The target is phosphocarrier protein HPr from Clostridiaceae: MIRKEFVIRNELGLHSRAAALFVKTTNKFMSDIFIERQDEKVNAKSIMGIMALGISKNSKITIVIDGPDEMEAIKALEKVINEDLLNL

The starting antibody Fv, numbered sequentially along each chain (H: heavy, L: light; target residues unprefixed): VH: EVQLVESGPALVKPTQTLTLTCSFSGFSLSTPVFAVSWIRQPPGKALEWLALILTRGSNEYITYSSSLKTRLTISKDTSKSQVVLTMTNMDPVDTATYYCARLGVEIGPKRGIFELWGRGTLVTVSS VL: QPVLTQPPSASGTPGQRVTISCSGSSSNIGSTEVSWYQQVPGTAPKLLIYGNNKRPSGVPDRFSGSKSATSASLAISGLQSEDEADYYCAAWDIGEDASFVFGGGTKLTVL

Folding the sequences together gives this model.
């Protein structure tokens, strides 16, 4: 199980096209993936779950990954959050 | 126990506007996360998703079927514990059973699913 | 016209294993989780499988789901006469805007 904190720096946060790219990335992996924020834990593979969180620019989130491909998943999510979302 | 009940007219004339109401019991629309969709099914045909309203605190997200979005409006009335769908310019091809369904927004094990459905209400569009 | 594609019908005898396929695209099954719904004639649909392969409480373990690439499959082992129903796969499609898509449905007949 991997647990890592991120700060969301892109203008859209996790809304619109950014949410779509994020969810497309999480769904590539067999591991369970969750976002924890303010005592809530949301399925990071659910586009409606992500929309429900209302994650904006400069939000701090914790991502929890648990499964056989968790190391590959965290690397992909680090790239998405720190690089790909910033280029949208 | 949470229940959803659809209500609205059984018969609508072509070109009229349909108004359907989904009423809830067993929970408040002021719960932390709330999500409801409308789905329809023409007699003997497949399920067709129409719209969703999703709220959490002050955040609201609404999405519609792309082919029908110019005809649809979904809204929430918290004081009446209702979700309302309007569909303009009704046509005989819109004859269907209309369902409302609650979307389980994923906190913990529940995720992205229509876990609770109303019984449906048949709407016939005929001159 | 990306609709999830299911065979229109399937059949089996009691005790057999039956599978129902669901073919989608990169914007739906390839990008989001799959759910399955059972509809007994004259009733509202009922959730059968969520999260690609998870069963809600009360659904027998002879129902199982799987997903690979842009396709999904529902398997029913130990087929029972009460399994005769319509079965729908579904997923969110995240193309231009998020929308929910159902398959065309599969009528399962228990012989």

All structures and binding outcomes here come from prediction, not measurement.

The first variant is L:S31G/L:I94S. L:Ser31 touches Lys24 and hydrogen-bonds through its backbone to Asn27, while L:Ile94 rests on Ala20 and Ile47. It ranks far lower than the start, which remains the template. The pose shifts and the Lys24 and Ile47 contacts disappear, probably because the smaller residues cannot cover this helical surface.

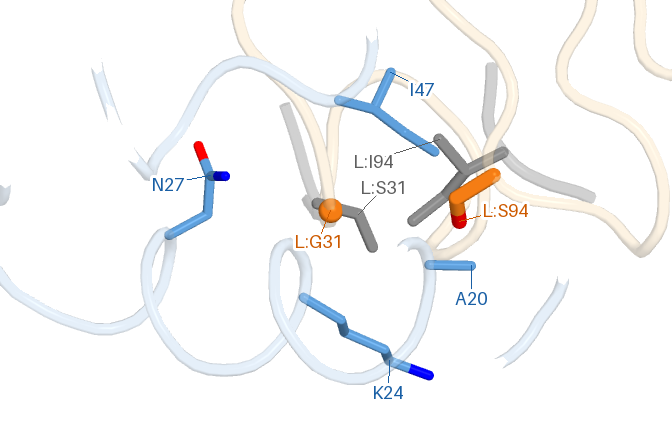
L:S31G/L:I94S near Ala20, Lys24, Asn27 and Ile47, with old side chains gray, new ones orange and target residues blue. In every panel, a dashed line is a polar contact in that particular model; only those that persist from model to model count as bonds in the text.

In H:A35T/H:V105P, the original alanine has no stable target contact and the valine only grazes Met48. Predicted binding is essentially unchanged, and the template stays. Neither new residue engages the target, so there is apparently little gained or lost.

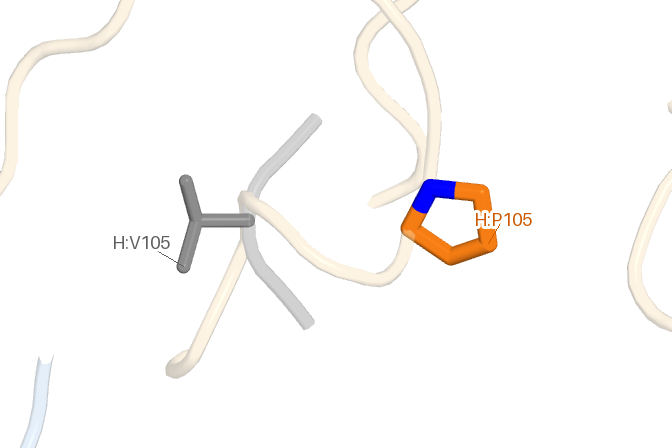
H:V105P, with the old binder overlaid on the new pose and no target residue close enough to draw.

H:R56K/H:Y61V/L:I94D replaces H:Arg56, which salt-bridges Glu40 and hydrogen-bonds to the Leu53 backbone, H:Tyr61 on Met48 and Met51, and L:Ile94 on Ala20 and Ile47. The combination is predicted to impair binding severely. No reliable pose emerges, though a carboxylate facing nonpolar residues is one plausible cost.

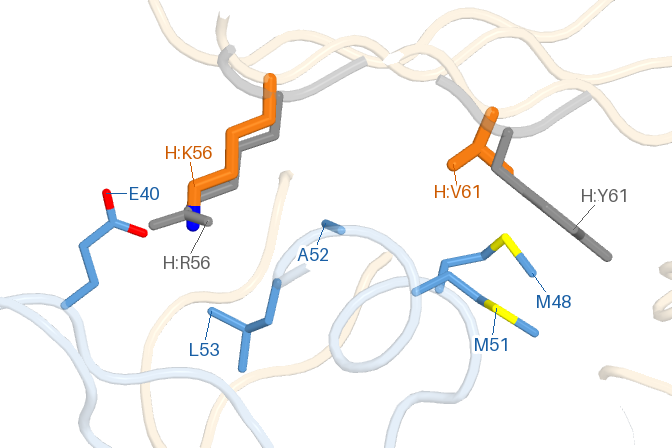
H:R56K/H:Y61V overlaid on the earlier pose, near Glu40, Met48, Met51 and Leu53.

Next, L:S31A/L:E33Y changes the serine beside Lys24 and Asn27, along with L:Glu33, which hydrogen-bonds to Asn43 and lies against Lys45. This ranks much lower. The binder cannot be placed with confidence; tyrosine may be too bulky for the site.

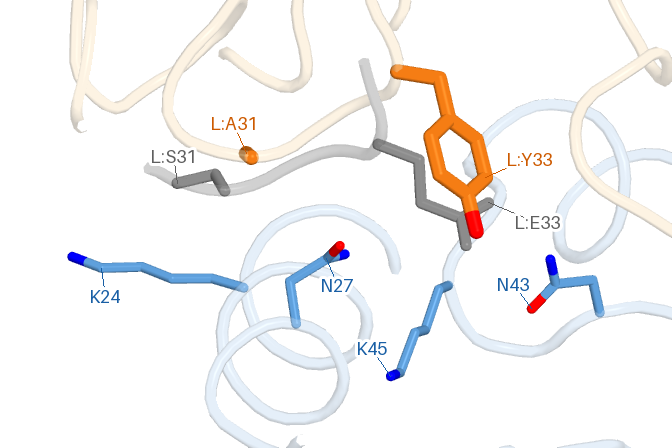
L:S31A/L:E33Y with Lys24, Asn27, Asn43 and Lys45.

H:A35V/H:V105L alters H:Ala35, which lacks a steady target partner, and H:Val105, at the edge of Met48. The variant ranks higher and becomes the template. H:Leu105 settles against Met48, H:Val33 gains Ala52, and L:Ile94 trades Ile47 for Lys24. Fuller nonpolar cover of the methionine may help, but neither substitution is tested alone.

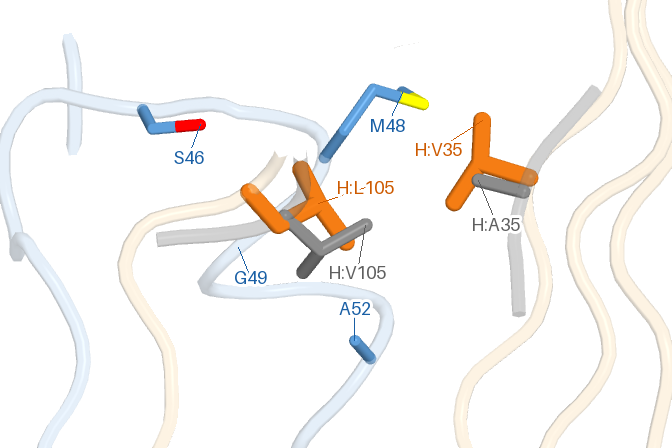
H:A35V/H:V105L near Ser46, Met48, Gly49 and Ala52.

H:L54Y/H:Y61D/H:L105Y changes three residues around Met48, of which H:Leu54 also touches Ala52 and H:Tyr61 touches Met51. It ranks lower. H:Tyr54 hydrogen-bonds to His15 and the Met51 backbone, H:Tyr105 moves to Gly49 and Ala52, and H:Asp61 hardly reaches the target. None now covers Met48, and H:Arg56 loses its salt bridge, losses that likely outweigh the new bonds.

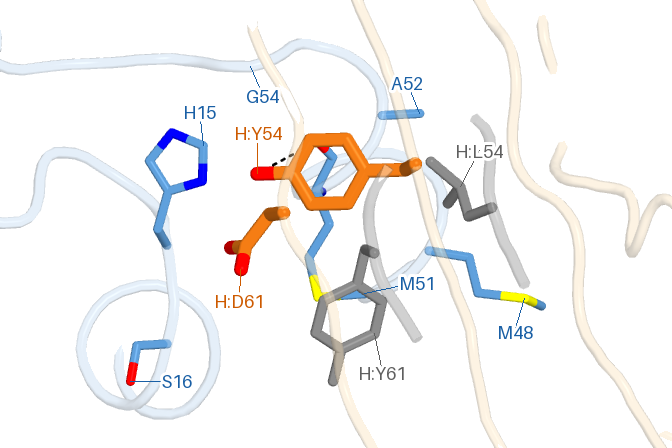
H:L54Y/H:Y61D with His15, Met48, Met51 and Ala52.

H:G108S/L:S31F replaces H:Gly108, whose backbone pairs with that of strand residue Lys41, and the serine at Lys24 and Asn27. The rank falls sharply. In a shifted pose, the backbone pairing is gone, L:Phe31 touches only Asn27, and H:Leu105 leaves Met48. Accommodating the ring may displace the binder, although H:Ser108 could also contribute.

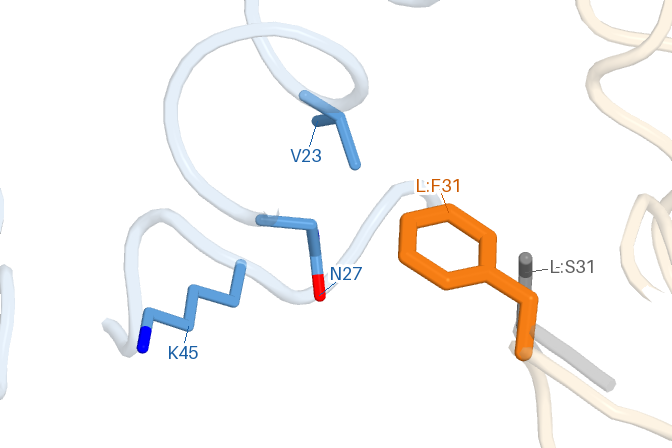
L:S31F near Val23, Asn27 and Lys45, with the old binder overlaid on the new pose.

H:R56H/L:S31E pairs a change at that same serine with one at H:Arg56, which bridges to Glu40 and bonds to the Ala52 and Leu53 backbones, close to the like-charged Arg37. This is predicted to impair binding. L:Glu31 keeps the serine's contacts, while H:His56 hydrogen-bonds to Glu40 and Ala52 but misses Leu53. Arginine's reach and charge are probably what is lacking.

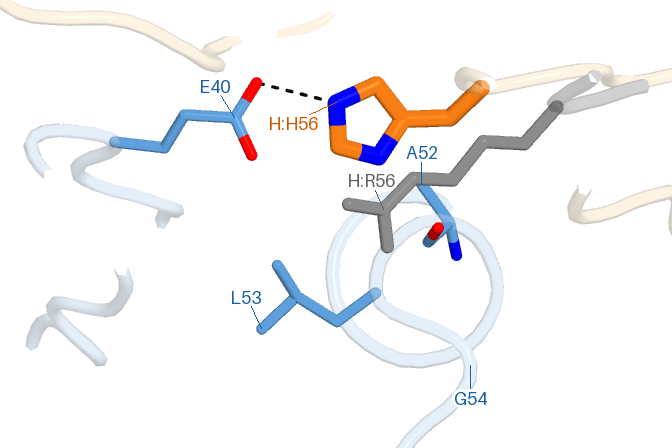
H:R56H beside Glu40, Ala52, Leu53 and Gly54.

With H:R56Y/L:I94H, rings replace the arginine spanning Glu40, Ala52 and Leu53 and the isoleucine on Ala20 and Lys24. The variant ranks far below the template. It yields no dependable pose, so contacts cannot explain the drop.

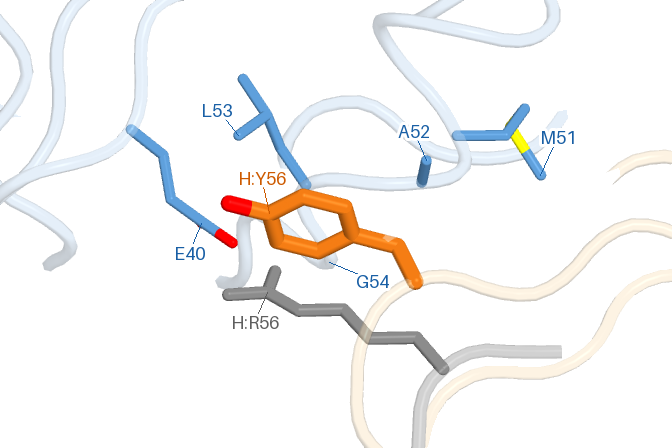
H:R56Y overlaid on the earlier pose, near Glu40, Ala52 and Leu53.

H:L52W/H:I107V/L:I94F alters H:Leu52 on Met48, H:Ile107 on Val42, and L:Ile94 on Ala20 and Lys24. Predicted binding is strongly impaired. H:Trp52 adds Met51 and L:Phe94 reaches Ser16 and Ile47, but the pose moves, H:Val107 only skims the strand, and L:Glu33 loses Asn43 and Lys45. The larger rings may gain their contacts at the expense of the overall fit.

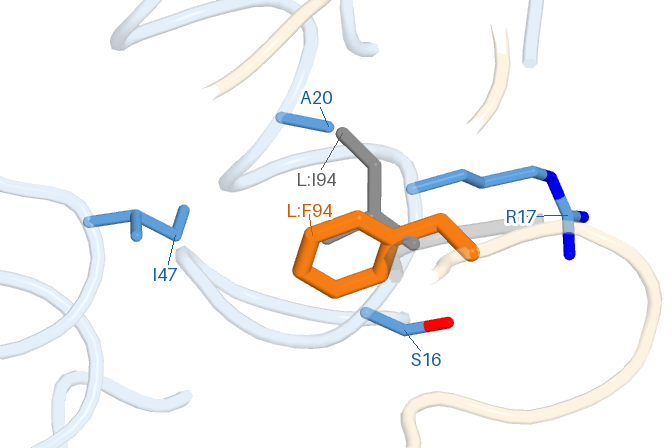
L:I94F near Ser16, Arg17, Ala20 and Ile47, with the old binder overlaid on the new pose.

In H:V33F/H:G108Y/L:E33W, the outgoing valine touches Ala52, the glycine pairs with Lys41, and the glutamate meets Asn27, Asn43 and Lys45. The set ranks much lower. H:Phe33 keeps Ala52, and L:Trp33 lies across Asn43, Lys45 and Ser46. The Lys41 bond breaks, however, and the Asn43 backbone switches from H:Glu106 to H:Ile107, suggesting a less favorable alignment of CDR-H3 along the strand.

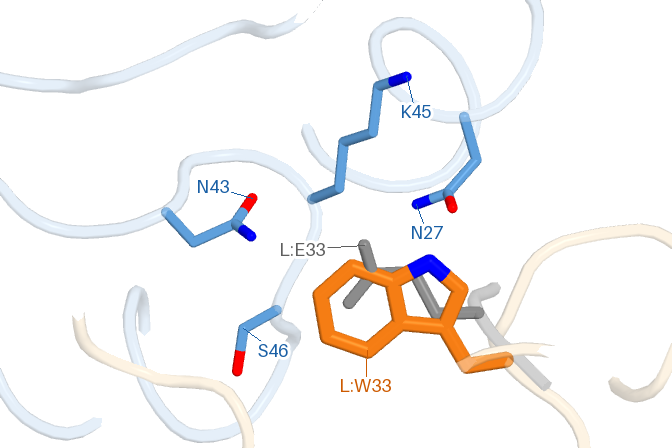
L:E33W with Asn27, Asn43, Lys45 and Ser46.

H:L52V/H:R56L shortens the leucine on Met48 and removes the arginine bonded to Glu40, Ala52 and Leu53. A large loss of binding is predicted. H:Val52 scarcely reaches Met48, and H:Leu56 touches Ala52 and Leu53 without any polar bonds. Both changes plausibly contribute, despite a new salt bridge from L:Lys54 to Asp32.

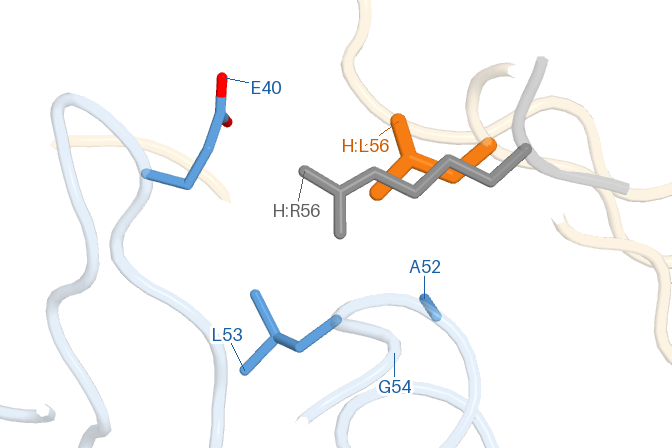
H:R56L beside Glu40, Ala52, Leu53 and Gly54.

L:E33L/L:A98I/L:S99A changes the glutamate at Asn27, Asn43 and Lys45, plus two CDR-L3 residues without lasting target contacts. It is predicted to improve binding and is carried forward as the template. L:Leu33 rests on Lys45 and Ser46, L:Ile98 reaches Ile47 and Met51, and L:Ala99 stays uninvolved. Added hydrophobic burial is the likely gain, though the credit cannot be divided.

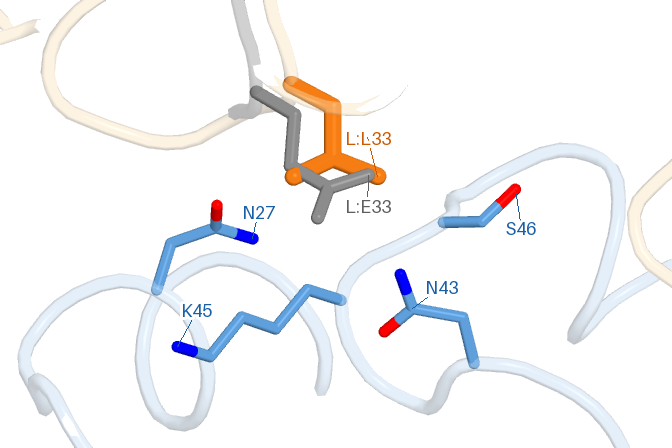
L:E33L with Asn27, Asn43, Lys45 and Ser46.

H:L105V/H:G112D trims the leucine on Met48 and puts a charge at a glycine with no steady target contact. The rank holds about level, and the template is kept. H:Val105 now contacts Met48 too, while H:Asp112 finds no target partner. Leucine therefore seems dispensable in this background.

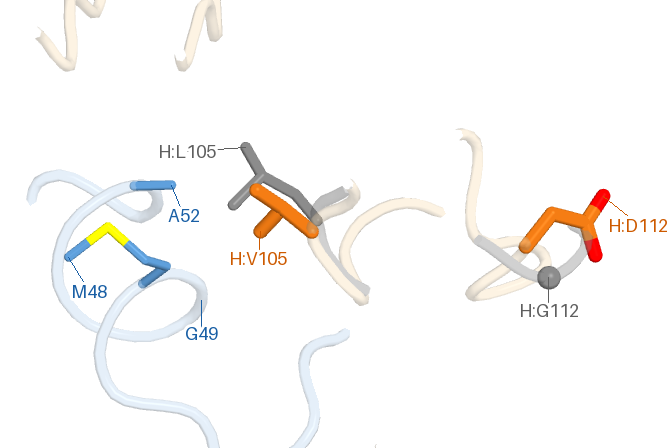
H:L105V/H:G112D near Met48, Gly49 and Ala52.

L:L33W/L:W92R replaces the leucine on Lys45 and Ser46 and the tryptophan covering Ile47 and Met48. This variant ranks far lower. No trustworthy pose results. A charge against the hydrophobic helix and crowding by L:Trp33 are both possible causes.

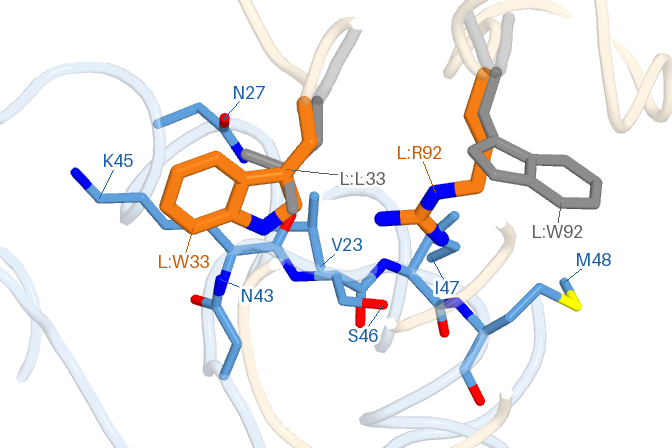
L:L33W/L:W92R overlaid on the earlier pose, near Lys45, Ser46, Ile47 and Met48.

H:G108E/L:S31Q lengthens the glycine paired with Lys41 and the serine at Lys24 and Asn27. Predicted binding is about the same, so the template stands. Both backbone bonds survive, L:Gln31 still touches Lys24, and H:Glu108 lies along Lys41. Flexible side chains appear acceptable when they leave these bonds intact.

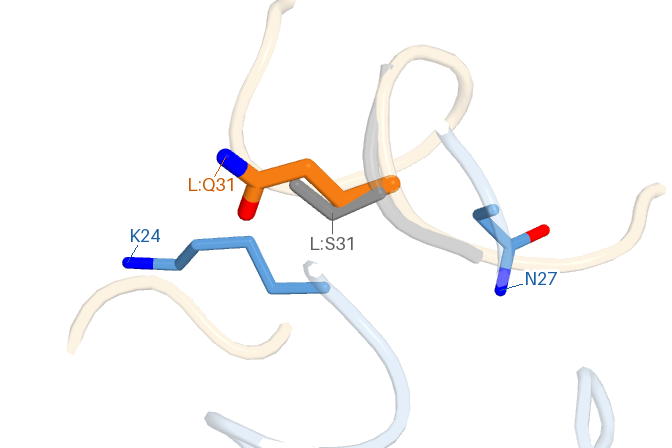
L:S31Q beside Lys24 and Asn27.

H:V35M/H:Y61K/L:I98F changes a valine that brushes Met48, the tyrosine on Met51, and the isoleucine on Ile47 and Met51. It roughly ties with the template and is not adopted. H:Met35 engages Met48, H:Lys61 keeps Met51, and L:Phe98 adds Ser16 and Ala20. Meanwhile H:Val33 loses Ala52 and L:Ile94 swaps Lys24 for Ile47, so gains and losses may cancel.

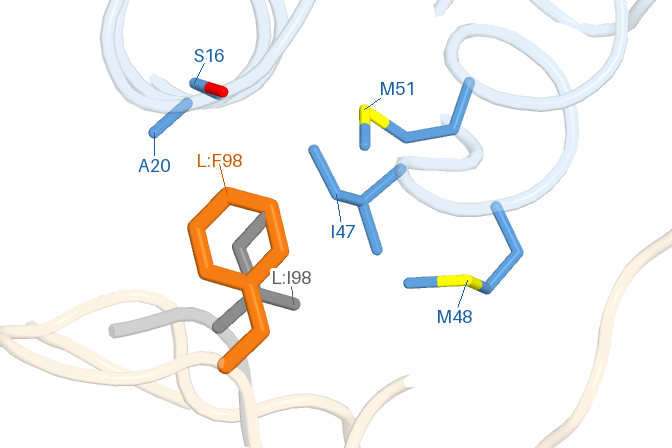
L:I98F among Ser16, Ala20, Ile47, Met48 and Met51.

The best design overall ranks higher than the start, has a confidently predicted interface, and carries H:A35V/H:V105L/L:E33L/L:A98I/L:S99A: VH: EVQLVESGPALVKPTQTLTLTCSFSGFSLSTPVFVVSWIRQPPGKALEWLALILTRGSNEYITYSSSLKTRLTISKDTSKSQVVLTMTNMDPVDTATYYCARLGLEIGPKRGIFELWGRGTLVTVSS VL: QPVLTQPPSASGTPGQRVTISCSGSSSNIGSTLVSWYQQVPGTAPKLLIYGNNKRPSGVPDRFSGSKSATSASLAISGLQSEDEADYYCAAWDIGEDIAFVFGGGTKLTVL

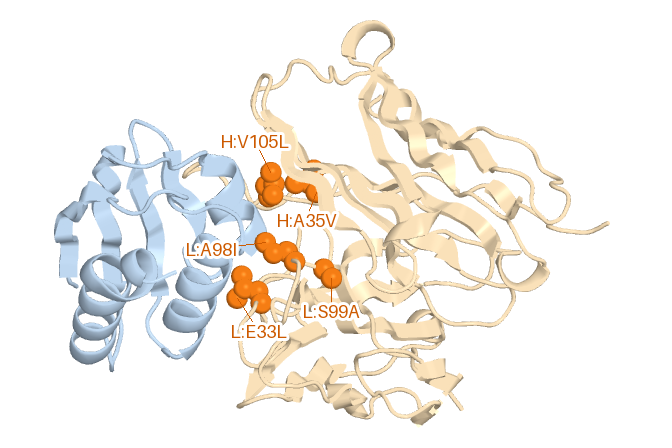
The final complex, with the target pale blue, the binder pale orange and side chains that differ from the start as orange spheres.

The predictions favor hydrophobic cover of the target helix bearing Ile47, Met48, Met51 and Ala52, supplied by L:Trp92, L:Ile98, H:Val33, H:Leu54, H:Tyr61 and leucine or valine at H:105. Around this core, they favor L:Leu33 against Lys45 and Ser46, L:Ile94 against Ala20 and Lys24, and H:Arg56 hydrogen-bonding to the Ala52 and Leu53 backbones. Every variant replacing that arginine ranks lower, although its Glu40 salt bridge is absent from the final model. Backbone bonds from H:108 to Lys41 and from L:31 to Asn27 hold the edges, where the original small residues or flexible polar ones fit.

Because substitutions always come in groups, individual preferences remain inferences. The predictions argue against uncovering Met48, disturbing the CDR-H3 strand pairing, putting polar residues at L:92 or L:94, and placing aromatic rings at L:31, L:33 or H:108.